Student: The target is a Streptomyces endonuclease/exonuclease/phosphatase domain-containing protein: MHQTLNALGLGSAYLAYANETTSGHRFHSVIMLSHRVRLAAQGADRDRYHHVMGWANLIVPGLEGLLELRNLHLDPFDPRNRAREVSPLGVLAAPDRRSLIVGDINSIGLGYPEPDWTQLPAHVRNGHLRPTREGEVSDREATELLARAGFLDASQPFEQETVATAAFGELDVPRRQDLILMSPALAPALVDYQVHLEPVERDLSDHGAVRADFDLSLLT

The starting design is an 87-residue minibinder: MTDEELEEEYPGYIRVRVVLIHLLEIDEEDLDLEDDEDDDEDDDIFDILGDDLPNPVFAIHPDFKNKKKDGDILEIPFEKFKRIVKR

Predicted complex (target, then binder):
Amino acid sequence: MHQTLNALGLGSAYLAYANETTSGHRFHSVIMLSHRVRLAAQGADRDRYHHVMGWANLIVPGLEGLLELRNLHLDPFDPRNRAREVSPLGVLAAPDRRSLIVGDINSIGLGYPEPDWTQLPAHVRNGHLRPTREGEVSDREATELLARAGFLDASQPFEQETVATAAFGELDVPRRQDLILMSPALAPALVDYQVHLEPVERDLSDHGAVRADFDLSLLT
Amino acid sequence: MTDEELEEEYPGYIRVRVVLIHLLEIDEEDLDLEDDEDDDEDDDIFDILGDDLPNPVFAIHPDFKNKKKDGDILEIPFEKFKRIVKR
């Protein structure tokens, strides 16, 4: 019988407070760890980020060194600010860094086809578009900057870059903006990737859950 | 110890599951509730998404509506956080 570790061991959730939106909401960053994953260091950045970036350096069983996690929820309205928000993260893609960037990038994933934005009113779709000479296209700048820095999308080895992660409501357009990005040093450990709609089906979210599994023995 | 020996003694010891979840509006007042009971495990979203591997790491983006602006990181026991999400 498969053992559920959350039922047998207690861990903690670490909530980093976000900036307040104009409507009074705070989209906090929560990193929740089972007791078998130890926290070496953590922090938060509300100054650079529209909401907050929570981060943690993790000690995981079987791995020498740290796993560096950044939990992102980028600006939902301003594509130029999203590009600014990601620009300091590129150093985490260095060959000696085992890092993960996880979050709602609010920019479209690179392999995802153009959503049909005409299904949304102009005032809603405006924050998702970037002008070109030939018209408006999806904003992908933050995802492009992270990819150029060397980060690899966990969906790509499993051909899941065309699978929507968000916006499953009747008055929205499904799209892929929730990403798990790996430094090249971590990528060889990736063994599975899935999008799960359970949070949508349970009315807990308008996003699916994004899940990636790592076998850390593959790095030694 | 070899990786195989560690895995045998501590199932899932060398594997990590990373799960990104967004959550709709959570009542900020639930963070201040007294812990009034140990709940038995229910079929909750975290057990479902973490079930196959023993070392889940969840990256969560909850929507809170509150007026408090503390800058420190708040540690919340896992079982309390699961109850606040309620599914």

What does the site look like?

Tutor: Binder strands pair with target strands through backbone hydrogen bonds. Their side chains meet nonpolar target residues such as L15, V30 and M32, and polar ones such as N71 and H73. Every structure and binding effect here comes from prediction, not from laboratory measurement.

Student: Taking the starting design as the baseline, is the target bound less tightly after F46L/F81L?

Tutor: Yes, less tightly, the prediction says. Both phenylalanines sit in binder helices, F46 against target M32 and F81 against target A13, V30 and M32. The leucines only graze those residues. Smaller side chains probably underfill this nonpolar patch, though neither substitution can be blamed alone.

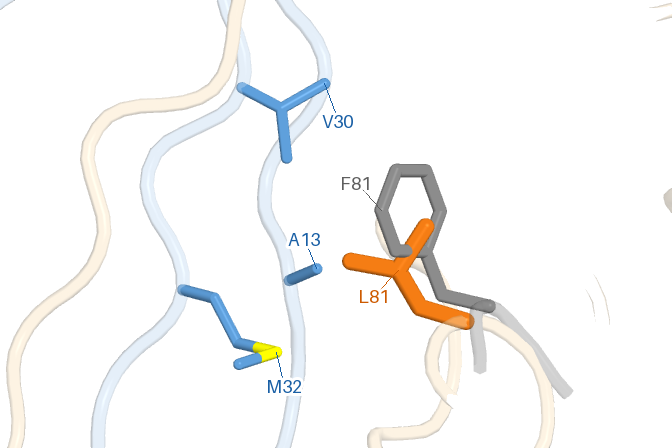
F81L beside target A13, V30 and M32, with the old side chain gray, the new one orange and target residues blue. These views use one predicted model apiece and draw its polar contacts as dashes; the text counts only contacts that most of the models share.

Student: Does H61Q help or hurt?

Tutor: It is predicted to hurt. H61, on the binder's second strand, hydrogen-bonds to target N71 and the L72 backbone while resting against N71, L72 and H73. Glutamine keeps the hydrogen bonds but packs against H73 alone, suggesting that the ring's shape matters as well as its polarity.

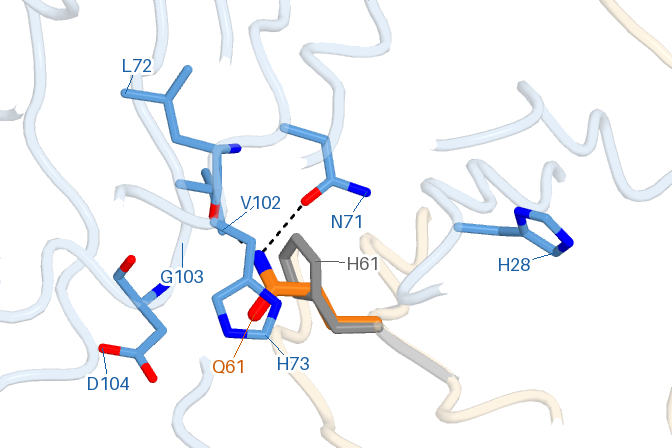
H61Q near target N71, L72 and H73.

Student: Tighter or looser binding after K67S?

Tutor: Tighter, as modelled, so this variant becomes the baseline. The loop lysine hardly reaches target R26, whereas serine settles against it. Removing a positive charge beside an arginine may ease that approach. Elsewhere, binder H22 gains a hydrogen bond to target H207.

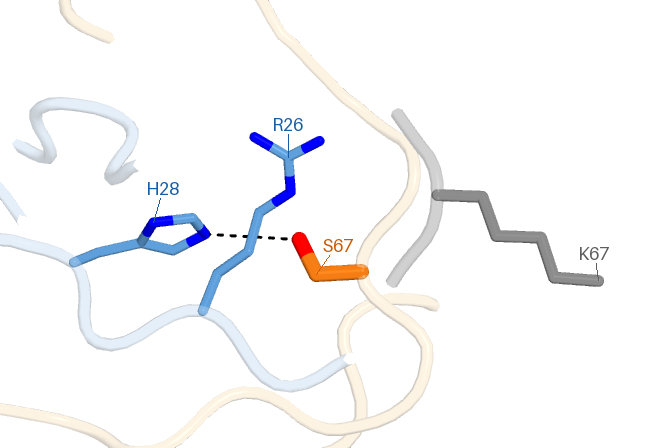
K67S near target R26 and H28, with the old binder laid onto the new pose.

Student: Does H61P make this binder stickier to the target?

Tutor: No, it is expected to be far less sticky. Proline still touches target H73 but loses histidine's hydrogen bonds and packing with target N71 and L72. It has no polar side chain to offer and generally fits strands poorly, which may explain the size of the loss.

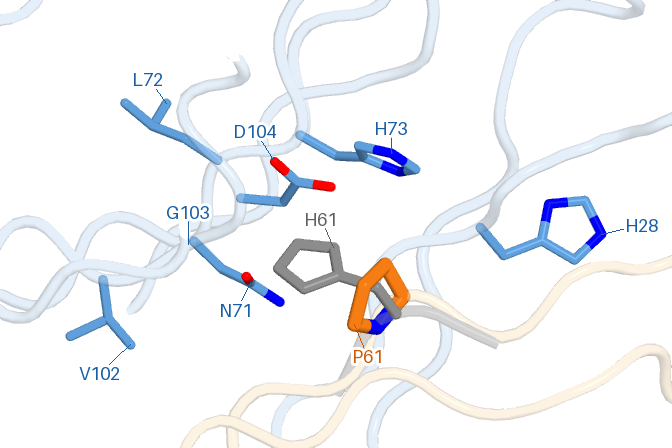
H61P near target N71, L72 and H73.

Student: Would V16L be a gain or a loss for binding?

Tutor: Neither one is predicted, so the baseline stays. V16, on the binder's first strand, lies against target V60 and L216. Leucine trades L216 for target F214 and keeps the backbone hydrogen bond to F214. One nonpolar contact seems to substitute for another.

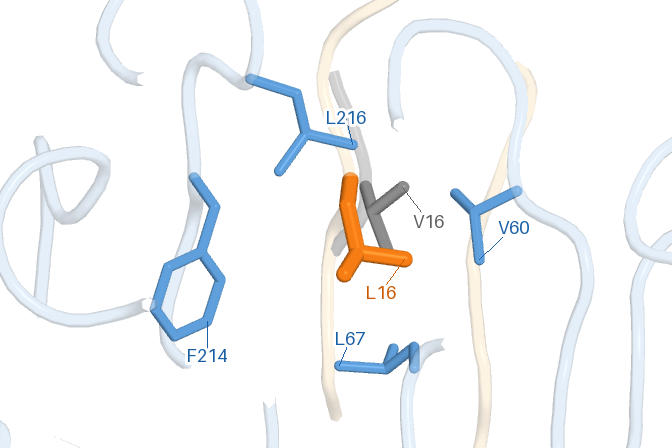
V16L among target V60, F214 and L216.

Student: Is the P56V/I60V variant predicted to bind more strongly?

Tutor: Yes, it appears to, and it becomes the baseline, carrying K67S along. Both positions are on the binder's second strand. V56 keeps proline's backbone pairing with target S34 and adds a hydrogen bond to it, plausibly because valine has the backbone NH that proline lacks. Binder V60 retains isoleucine's contacts with target V30 and M32, though a backbone bond to target N71 goes. The credit belongs to the pair.

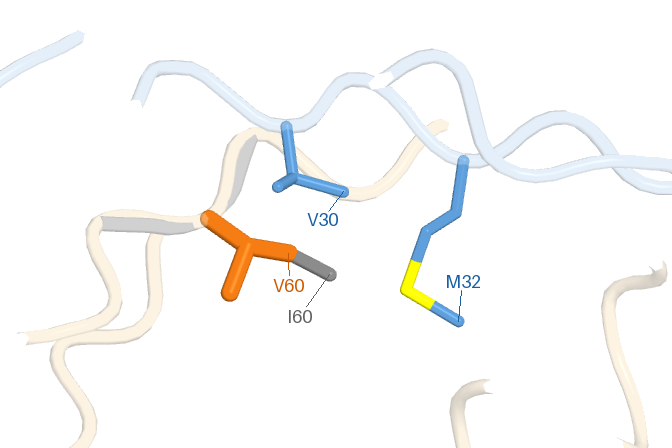
I60V beside target V30 and M32.

Student: Is the target bound less tightly after F64Q/S67E?

Tutor: Yes, less tightly in the prediction, and the pose shifts. F64, on the second strand, lies against target L15 and H28 and pairs with the R26 backbone; glutamine merely brushes target H25. Glutamate gives up serine's backbone bond to target G24 and scarcely meets R26, despite their opposite charges. Either change could have loosened this end of the strand.

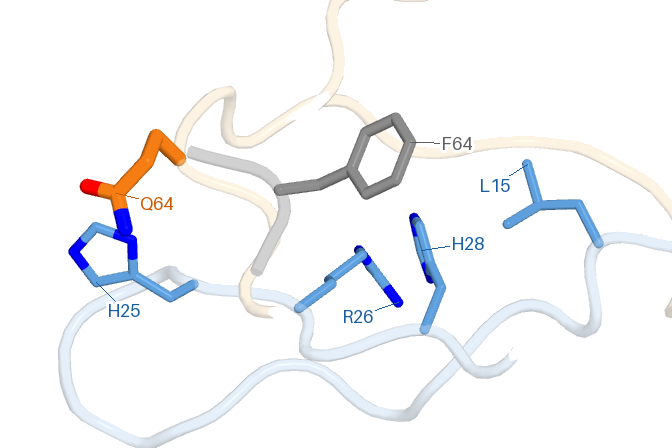
F64Q near target L15, H25, R26 and H28.

Student: On the present baseline, does H61Q help or hurt?

Tutor: It hurts badly in this prediction. Glutamine hydrogen-bonds to target N71 and the backbones of L72 and D104, but again loses the packing against N71 and L72. The pose shifts, and binder D3 and Y13 lose their bonds to target R36. An extra hydrogen bond apparently cannot replace the ring's fit.

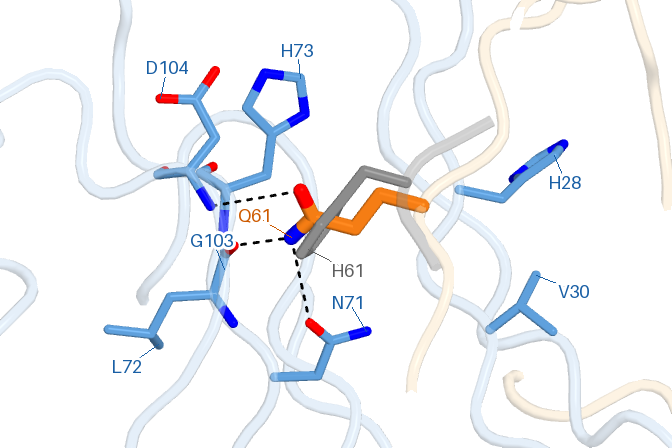
H61Q near target N71, L72, H73 and D104.

Student: Tighter or looser binding after V60D/F64I?

Tutor: Looser, as computed. Aspartate abandons valine's backbone pairing with target V30 and its packing against V30 and M32, bonding instead to target N71 and the D104 backbone. I64 keeps target R26 and H28 but loses L15. A charge probably suits the nonpolar patch poorly, but the lost aromatic ring may matter too.

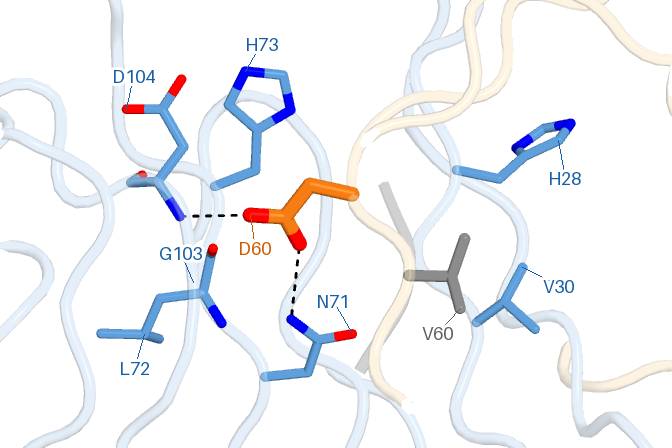
V60D near target V30, N71 and D104.

Student: Does F46I/I76V make the binder stickier?

Tutor: No, less sticky, by prediction. I46 makes no lasting contact where phenylalanine met target M32. V76, on the binder's third strand, keeps the backbone pairing with target A13 but no longer reaches target L15. Both side chains stay nonpolar, so lost reach is the likely cause.

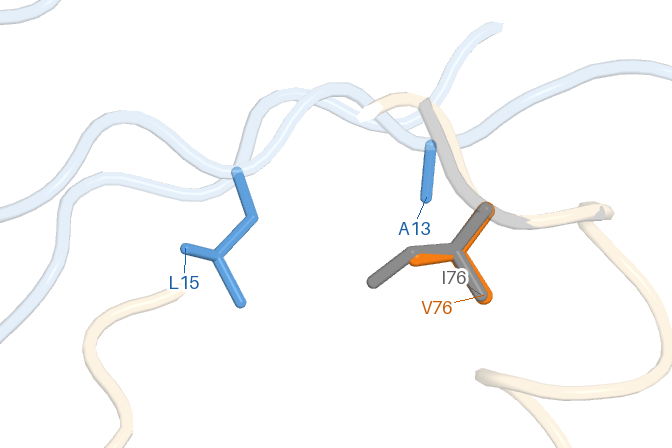
I76V beside target A13 and L15.

Student: Would E28Q/D63G be a gain or a loss?

Tutor: Neither one, as modelled, and it is not carried forward. In the binder's second helix, E28 is only marginally near target H28, while glutamine hydrogen-bonds to it. On the second strand, glycine loses aspartate's hydrogen bond to target H25 and its packing against H25 and F27. These effects may cancel, or both may be minor.

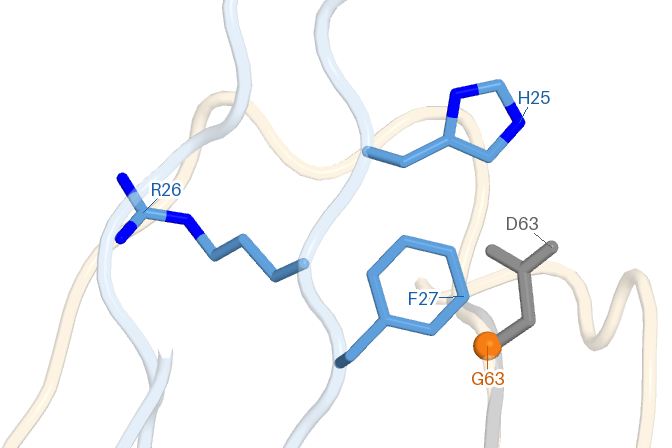
D63G near target H25, R26 and F27.

Student: Is the E75K/F81E variant predicted to bind more strongly?

Tutor: No, it appears to bind far more weakly, and the pose shifts. E75, on the third strand, hydrogen-bonds to target S12 and rests against target Y14, while F81 covers target A13, V30 and M32. Neither replacement holds a steady contact. Glutamate is a poor chemical match for that nonpolar surface, though the charge reversal at 75 may share the blame.

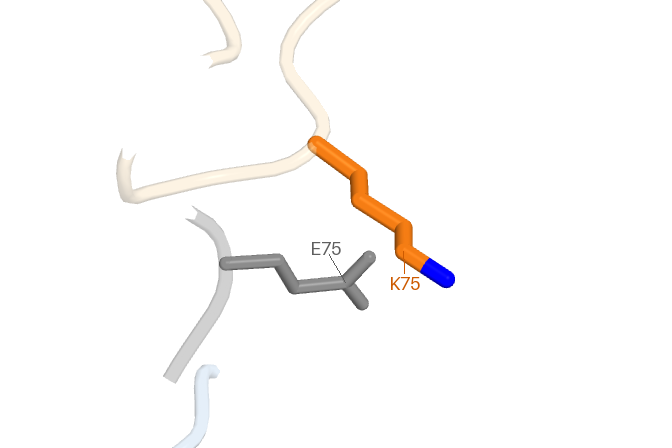
E75K, with the old binder laid onto the new pose and no target residue close enough to be drawn.

Student: Is the target bound less tightly after L24E?

Tutor: No, about equally tightly in the prediction, so the baseline stands. This loop position keeps its backbone bond to target L204 and its contact with target S205. Glutamate brings a like charge near target D206 at no evident net cost, perhaps because the backbone does most of the work here.

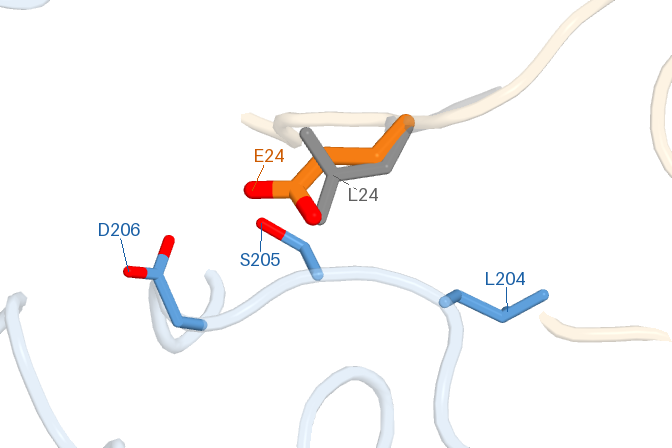
L24E near target L204, S205 and D206.

Student: Does V19N/D72P help or hurt?

Tutor: It is expected to hurt. On the first strand, asparagine lies against target R211 just as valine does. Loop position 72 only skims target L15 and Y17 with either residue. The contacts do not explain the loss.

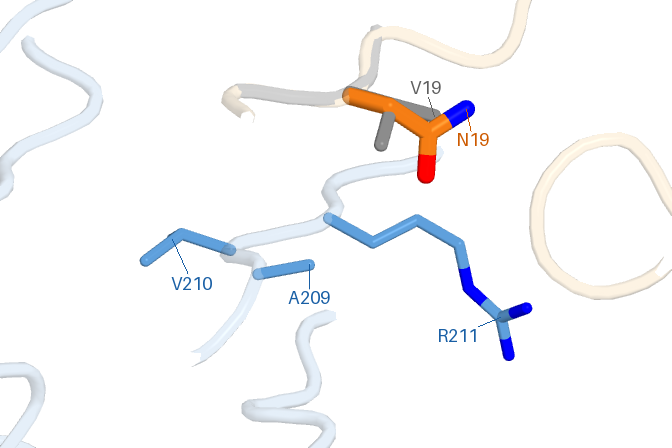
V19N near target A209, V210 and R211.

Student: Tighter or looser binding after D52N/K82I?

Tutor: Far looser, as predicted. In the baseline, loop residue D52 makes only glancing contact with target T4 and N6, as K82, in the last helix, does with target M32. The variant has no reliably predicted arrangement on the target, so its contacts cannot be read, and the slight original ones offer no explanation.

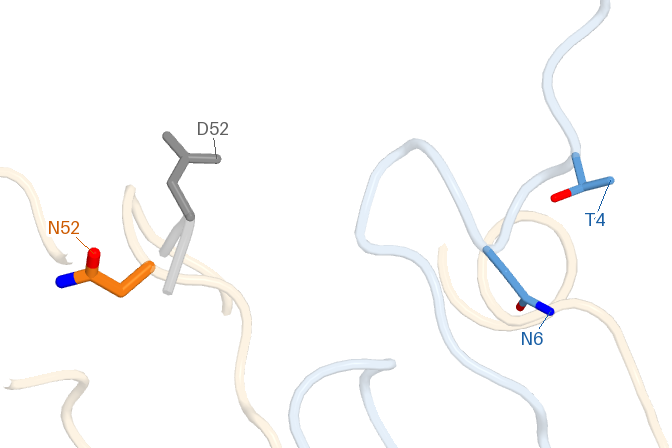
D52N near target T4 and N6.

Student: Which design comes out best overall?

Tutor: The one carrying P56V/I60V/K67S, which has a confidently modelled interface and is predicted to bind better than the start: MTDEELEEEYPGYIRVRVVLIHLLEIDEEDLDLEDDEDDDEDDDIFDILGDDLPNVVFAVHPDFKNSKKDGDILEIPFEKFKRIVKR

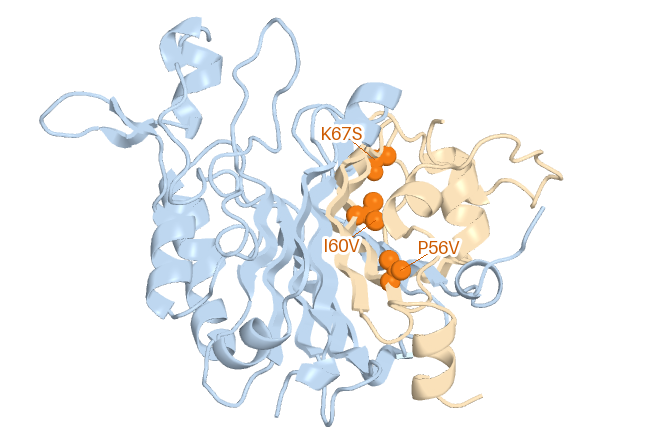
The final complex, with the target pale blue, the binder pale orange and side chains that differ from the start as orange spheres.

Student: So what does this target want from a binder?

Tutor: The predictions favor extensive strand pairing, with side chains that fill the surface alongside it. The clearest single preference is histidine at binder position 61, which both hydrogen-bonds and packs at target N71 and L72.

Paired substitutions suggest keeping large nonpolar residues: F46 and F81 on target M32, and F64 and I76 on target L15. Valines at binder positions 56 and 60 are favored together, and serine is preferred to lysine at 67, beside target R26. Binder positions 16 and 24 tolerate leucine and glutamate, respectively.

The predictions argue against glutamine or proline at 61, against shrinking those large nonpolar residues, and probably against charges at 60 or 81, which face target V30 and M32. They also call for caution at sites with little contact, since the changes at 52 and 82 together undo the modelled complex.